# Shaping an antibody against SdhE

A glycine, the one residue without a side chain, sits between an arginine and a methionine in a loop of SdhE, an FAD assembly factor from a gammaproteobacterium. That loop and the nearby helices form the site addressed by an antibody Fv. All structures and binding effects here are computed predictions, not experimental findings.

Target sequence: MKNLNKQRMFWQSRRGMLELDLLLVPFVQEVFDDLTTDDQVLYQDLLDHEDQDIYAILMGSSHSEYEKYSAITSKILGHSKAQHLNTVLNTKK

Starting antibody: VH: EVQLVESGGGLVKPGGSLKLSCTASGFTISDSVMSWVRQTPEKRLEWVAFILVFIGIAYYPDTVKGRFTISRDNAENTLYLQMSSLKSEDTAIYYCARIILGALDYWGLGTTLTVSS VL: DIQMTQSPSSLSASLGGRVTITCKASQDVSKSVAWYQHKPGKGPRLLIHYSNKLQPGIPSRFSGSGSGRDYSFSISNLEPEDVATYYCLQGLRTLSFGAGTKLELK

H: and L: mark heavy-chain and light-chain residues, numbered sequentially along each chain; residues without a prefix belong to the target. Each variant is compared with the parent sequence, the best design up to that point.

## 1. L:Leu92Ala

If the parent sequence acquires L:Leu92Ala, which way does binding move? Probably nowhere; the prediction stays about flat.

In CDR-L3, leucine rests against Gly16, and alanine still reaches it, suggesting that the rest of the leucine adds little. New contacts from H:Ile100 to Tyr55 and from L:Leu95 to Leu18 bring no clear benefit. The parent sequence stays.

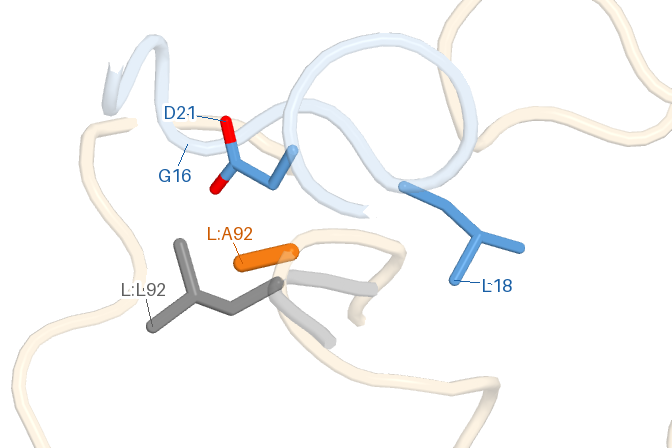
L:Leu92Ala is shown near Gly16, Leu18 and Asp21, with the old side chain gray, the new one orange and target residues blue. The close-ups each come from a single predicted structure, whose polar contacts are dashed; only those that persist from model to model count as bonds in the text.

## 2. H:Asp31Asn/H:Ile55Phe

Does H:Asp31Asn/H:Ile55Phe make the antibody stickier? No, it is predicted to be far less sticky.

H:Asp31 in CDR-H1 only grazes Tyr55 and Met59, while H:Ile55 in CDR-H2 lies against Leu77 and Lys81. The variant cannot be placed reliably on the target and is dropped. A rigid ring may fit poorly where isoleucine sat, but this pair alone cannot separate the two substitutions.

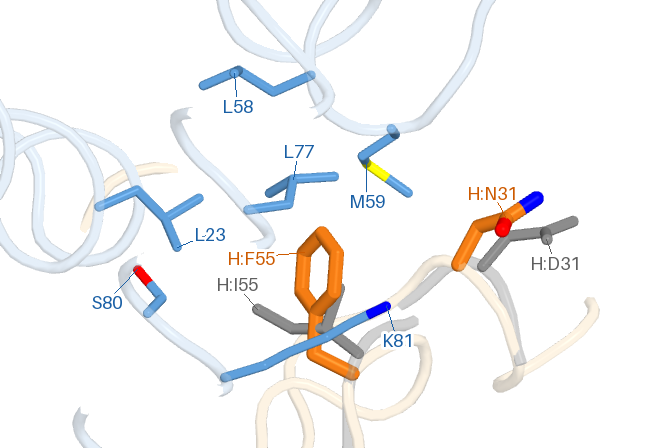
H:Asp31Asn/H:Ile55Phe is laid onto the earlier design's pose, near Met59, Leu77 and Lys81.

## 3. H:Ile99Phe/L:Ser30His

Is H:Ile99Phe/L:Ser30His an upgrade? No, it is a large predicted downgrade.

H:Ile99 in CDR-H3 contacts Leu18, and L:Ser30 in CDR-L1 just brushes Gly16. Both become rings, so crowding is conceivable, but without a trustworthy modelled complex the cause remains open. Neither is kept.

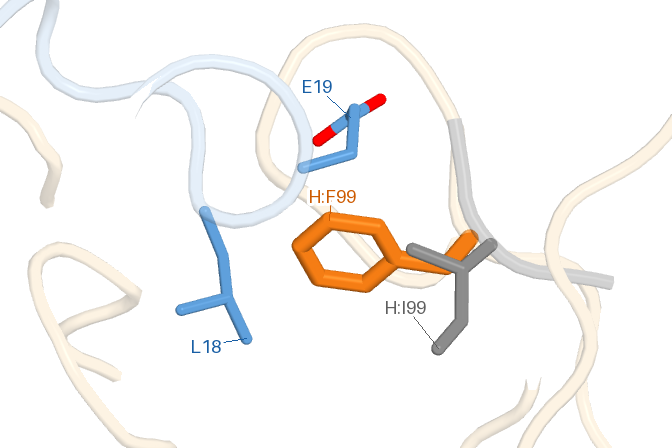
H:Ile99Phe is shown beside Leu18 and Glu19.

## 4. H:Ile55Lys/L:Ser30Gly

Does H:Ile55Lys/L:Ser30Gly make a better or a worse binder? A much worse one, by prediction.

Again no dependable binding arrangement emerges. Lysine would put a positive charge beside greasy Leu77 and positive Lys81, while glycine could loosen CDR-L1. Either might contribute, and both are discarded.

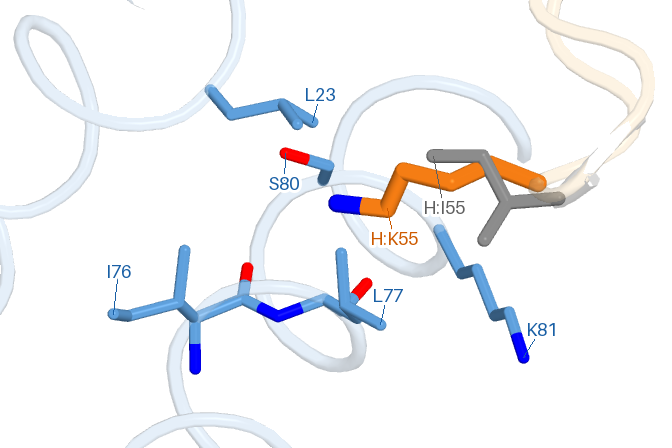
H:Ile55Lys is laid onto the earlier design's pose, near Leu77, Ser80 and Lys81.

## 5. H:Ile55Asp

Is H:Ile55Asp likely to improve, impair or maintain binding? It is expected to impair it severely.

Aspartate might seem a natural partner for Lys81, yet this substitution alone leaves the model without a convincing complex. Isoleucine probably uses the hydrocarbon stem of that lysine, together with Leu77, as a nonpolar surface, where a charged group would be costly to bury. Isoleucine stays.

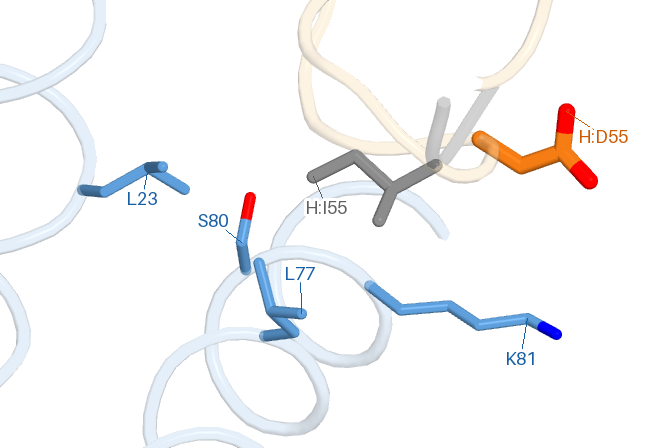
H:Ile55Asp is shown with Leu23, Leu77, Ser80 and Lys81.

## 6. H:Asp31Asn

Suppose the parent sequence takes H:Asp31Asn alone: where does binding go? Most likely it stays about level.

Asparagine removes the charge but keeps the shape, and it skims Tyr55 and Met59 as aspartate does. It is not adopted. Its harmlessness points to H:Ile55Phe as the likely trouble in variant 2.

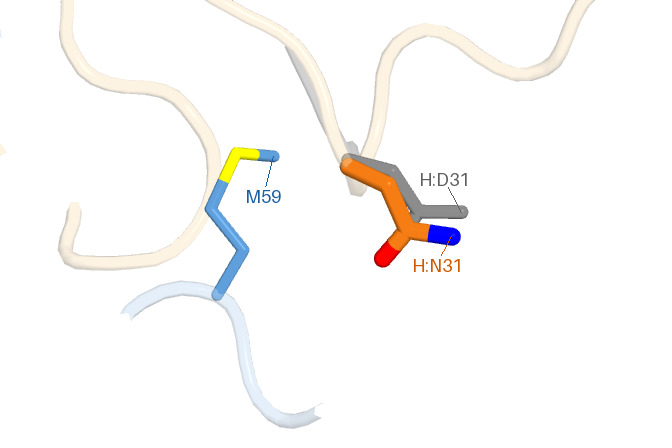
H:Asp31Asn is shown next to Met59.

## 7. H:Leu101Ile

Is the antibody stickier with H:Leu101Ile? No, the model makes it less sticky.

In CDR-H3, H:Leu101 nestles among Met17, Leu20, Gln52 and Tyr55, while its backbone hydrogen-bonds to Glu19. Isoleucine keeps that bond but loses Leu20 and Tyr55. The contacts from H:Ile99 to Leu18 and from L:Tyr50 to Met17 also disappear, as does the backbone bond between L:Gly91 and Leu18.

New packing by H:Phe54 and L:Leu95 does not compensate. The pocket seems sensitive to shape, since these isomers differ only in where they branch. Leucine is retained.

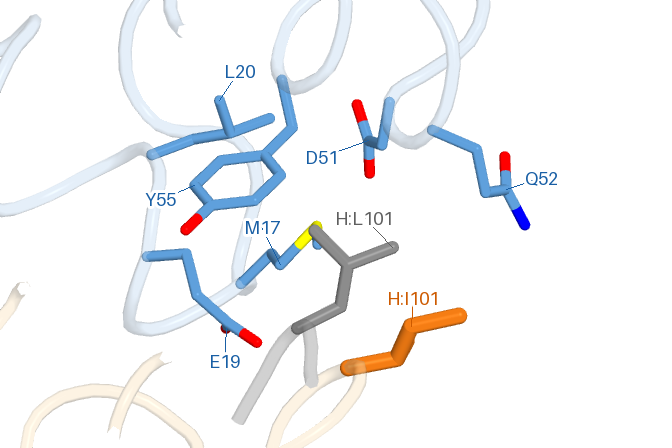
H:Leu101Ile is shown among Met17, Glu19, Leu20, Gln52 and Tyr55.

## 8. H:Tyr59Phe/L:Leu92Phe

Does H:Tyr59Phe/L:Leu92Phe count as an upgrade? No, the prediction is a downgrade.

In CDR-H2, H:Phe59 lacks the tyrosine hydroxyl but still lies on Leu22. L:Phe92 keeps Gly16 and adds Arg14, and L:Leu95 gains Leu18. These contacts do not explain the decline or show which substitution causes it. The pair is set aside.

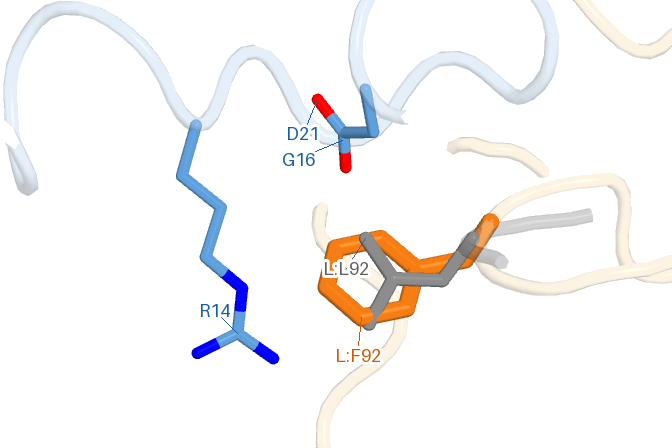
L:Leu92Phe is shown near Arg14, Gly16 and Asp21.

## 9. H:Asp31Asn/L:Ser30Leu

Would you expect a better or a worse binder from H:Asp31Asn/L:Ser30Leu? The model predicts a better one.

Where serine hardly reaches Gly16, L:Leu30 settles against both Gly16 and Arg14. A nonpolar side chain can plausibly cover the bare glycine backbone and the arginine's stem. H:Asn31 remains peripheral and is neutral alone in variant 6, so leucine is the likely source of the gain. Both substitutions enter the parent sequence.

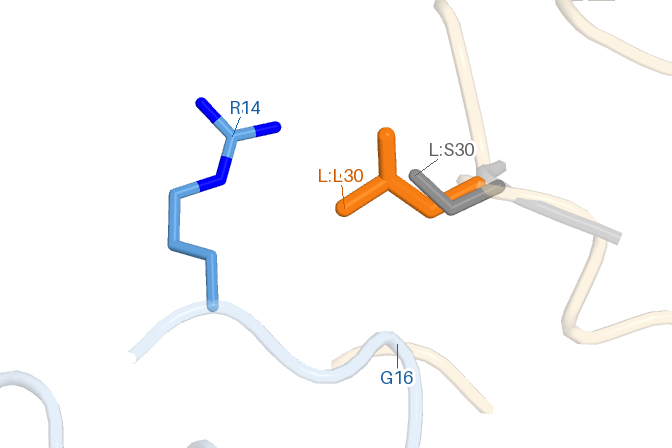
L:Ser30Leu is shown beside Arg14 and Gly16.

## 10. H:Ile55Tyr

What is your estimate for H:Ile55Tyr: does it improve, impair or maintain binding? It likely impairs it.

Tyrosine keeps Leu77, gives up Lys81, and reaches Leu58 and Met59, hydrogen-bonding to the Leu58 backbone. H:Asn31 gains bonds to the backbone of Met59 and Gly60, and H:Val33 meets Tyr55, but H:Phe54 loses Met59. Despite the additions, the ring appears to fit less well than a compact aliphatic group spanning Leu77 and Lys81. The variant is dropped.

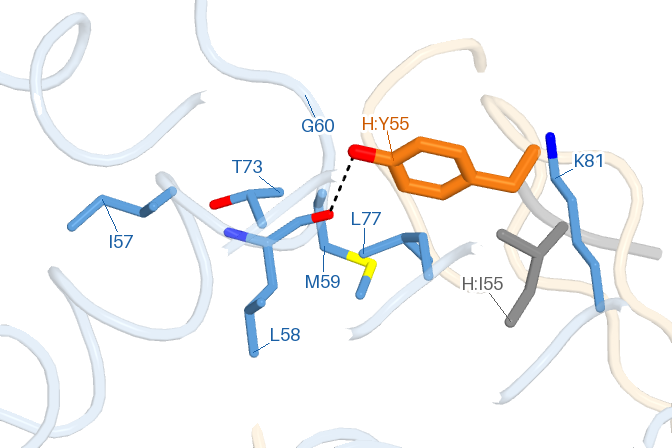
H:Ile55Tyr is shown with Leu58, Met59, Leu77 and Lys81.

## 11. H:Gly102Arg/L:Leu30Trp

Were the parent sequence to acquire H:Gly102Arg/L:Leu30Trp, which direction would binding take? Steeply downward, most likely.

In CDR-H3, H:Arg102 forms a salt bridge with Asp21, touches Leu18 and bonds to the backbone of Arg15 and Gly16. L:Trp30 keeps Arg14 but trades Gly16 for Trp11. The antibody shifts, however: H:101 and H:102 both lose their backbone bonds to Glu19, and H:Leu101 leaves Met17 and Gln52. The added bulk, from either substitution or both, probably unseats this central loop. Neither carries forward.

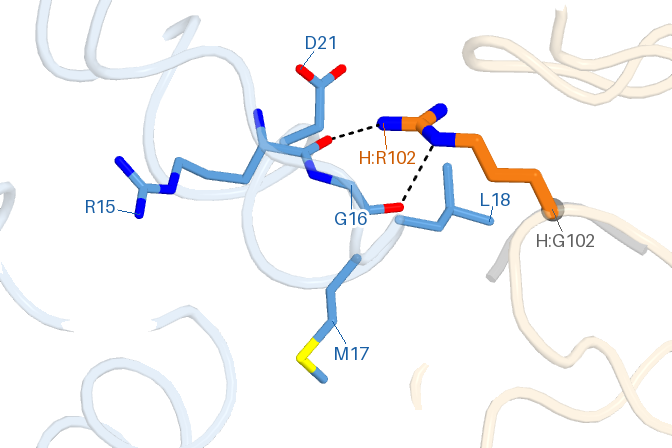
H:Gly102Arg is shown near Arg15, Gly16, Leu18 and Asp21, with the old binder laid onto the new pose.

## 12. L:Ser32Thr

Does L:Ser32Thr make this binder stickier? No, predicted stickiness falls sharply.

L:Ser32 in CDR-L1 hydrogen-bonds to the Gly16 backbone. Threonine preserves the bond and also presses against Gly16. The contacts do not account for so large a loss, though the extra methyl group may strain a tight fit. Serine stays.

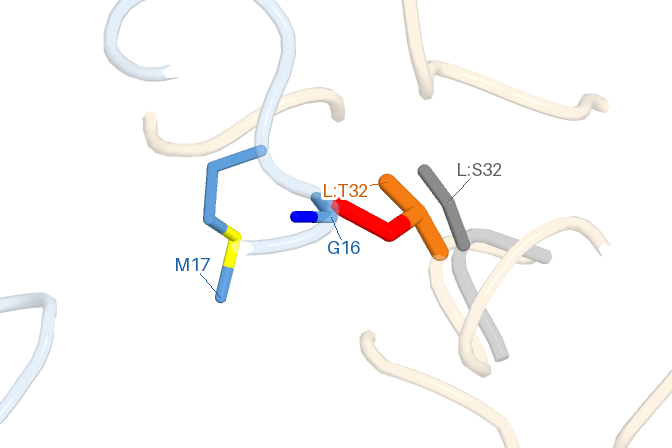
L:Ser32Thr is shown next to Gly16 and Met17.

## 13. L:Leu92Ala

Is L:Leu92Ala an upgrade on the present parent sequence? Yes, a predicted upgrade.

Alanine keeps the Gly16 contact, H:Leu101 picks up Asp51, and the L:Asp28 backbone bonds to Arg14. The same substitution is neutral in variant 1, before H:Asn31 and L:Leu30 arrive. Since L:Leu30 now also leans on Gly16, a smaller neighbor may give it room. Alanine joins the parent sequence.

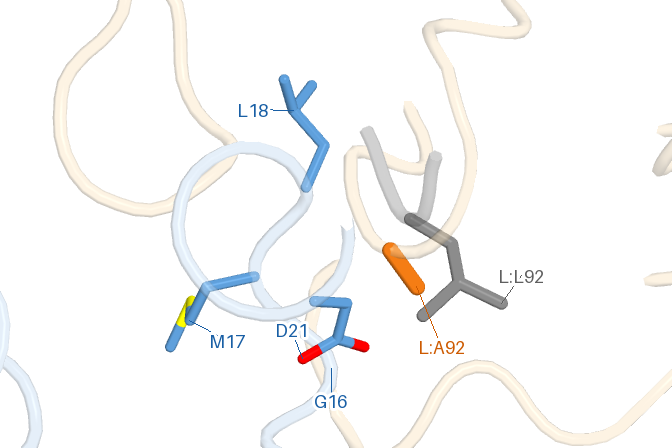
L:Leu92Ala is shown with Gly16, Met17, Leu18 and Asp21.

## 14. L:Leu30Ser/L:Ala92His

Does L:Leu30Ser/L:Ala92His leave a better or a worse binder? A far worse one, according to the model.

Serine gives up Arg14 and scarcely meets Gly16, while histidine keeps the Gly16 contact and bonds to its backbone. The bond from L:Asp28 to Arg14 disappears, and L:Arg93 comes near the like-charged Arg14. Added packing of H:Leu101 on Leu20 and Tyr55 does not offset this. The pair reverses the size changes of variants 9 and 13, so both substitutions may contribute. Both are rejected.

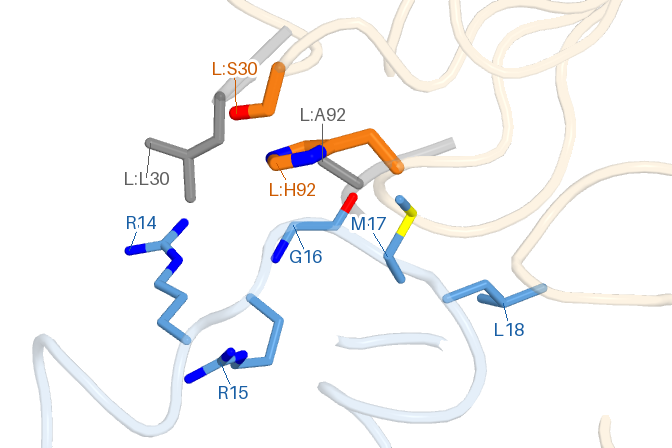
L:Leu30Ser/L:Ala92His is shown along the target stretch from Arg14 to Leu18.

## 15. H:Ile100Tyr

Should H:Ile100Tyr improve, impair or maintain binding? It is expected to improve it.

In CDR-H3, isoleucine makes only glancing contact with Glu19, whereas tyrosine lies against the target's Tyr55. The H:Val33 backbone also bonds to Tyr55, and H:Asn31 bonds to the backbone of Met59 and Gly60, although L:Asp28 loses its bond to Arg14. An aromatic partner for Tyr55 plausibly steadies this side of the interface. The substitution is kept.

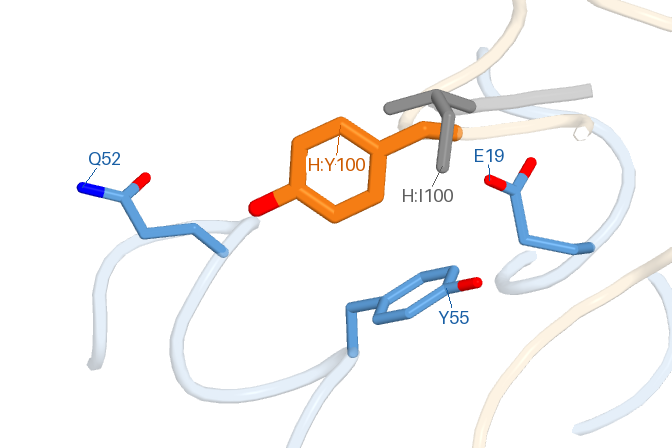
H:Ile100Tyr is shown near Glu19, Gln52 and Tyr55.

## 16. H:Leu101Tyr/L:Ser32Asn

If H:Leu101Tyr/L:Ser32Asn enters the parent sequence, which way does binding move? Far downward, in the prediction.

H:Tyr101 retains Met17, Asp51, Gln52 and the backbone bond to Glu19, but loses Tyr55. L:Asn32 still bonds to Gly16. The bonds from H:Asn31 to Met59 and Gly60 and from H:Val33 to Tyr55 vanish, while L:Asp28 regains Arg14. Both positions resist subtler changes in variants 7 and 12, so either larger side chain could be responsible. The parent sequence stands.

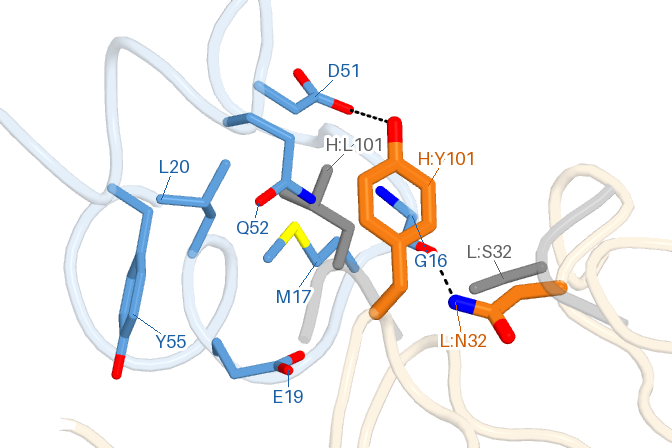
H:Leu101Tyr/L:Ser32Asn is shown with Gly16, Met17, Glu19, Asp51, Gln52 and Tyr55.

## The resulting design

The best design is variant 15, which carries H:Asp31Asn/H:Ile100Tyr/L:Ser30Leu/L:Leu92Ala. It is predicted to bind far better than the starting antibody, and its interface is modelled with confidence.

Final antibody: VH: EVQLVESGGGLVKPGGSLKLSCTASGFTISNSVMSWVRQTPEKRLEWVAFILVFIGIAYYPDTVKGRFTISRDNAENTLYLQMSSLKSEDTAIYYCARIYLGALDYWGLGTTLTVSS VL: DIQMTQSPSSLSASLGGRVTITCKASQDVLKSVAWYQHKPGKGPRLLIHYSNKLQPGIPSRFSGSGSGRDYSFSISNLEPEDVATYYCLQGARTLSFGAGTKLELK

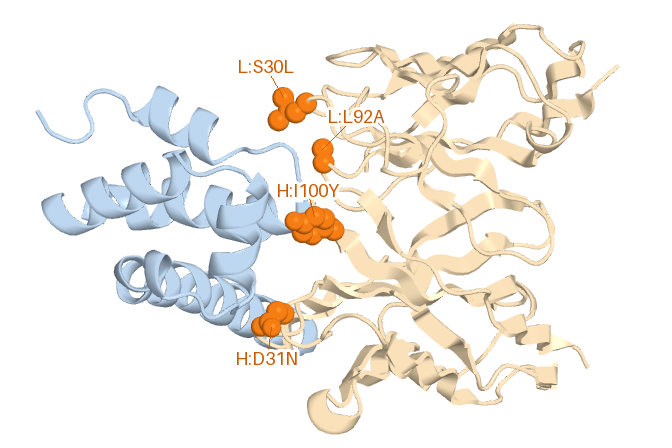
The whole final complex is shown with the target pale blue, the binder pale orange and the side chains that differ from the start as orange spheres.

## What SdhE wants from a binder

At the center, the predictions favor leucine at H:101, fitted among Met17, Asp51, Gln52 and Tyr55, with the backbones of H:101 and H:Gly102 bonded to Glu19. Beside them, they favor tyrosine at H:100 against Tyr55. Nonpolar contacts surround this core: H:Ile99 on Leu18, H:Phe50 on Leu18 and Leu22, and H:Tyr59 on Leu22.

Against Leu77 and Lys81, the predictions favor compact, nonpolar isoleucine at H:55. Around Gly16, they favor leucine at L:30 reaching to Arg14, a small alanine at L:92 alongside it, and serine at L:32 for the bond to the target's backbone.

They argue against charges or rings at H:55, altered branching at H:101 and even an added methyl group at L:32. A new hydrogen bond or salt bridge appears to be a poor trade when it comes with a disturbed fit around Glu19 and the glycine loop.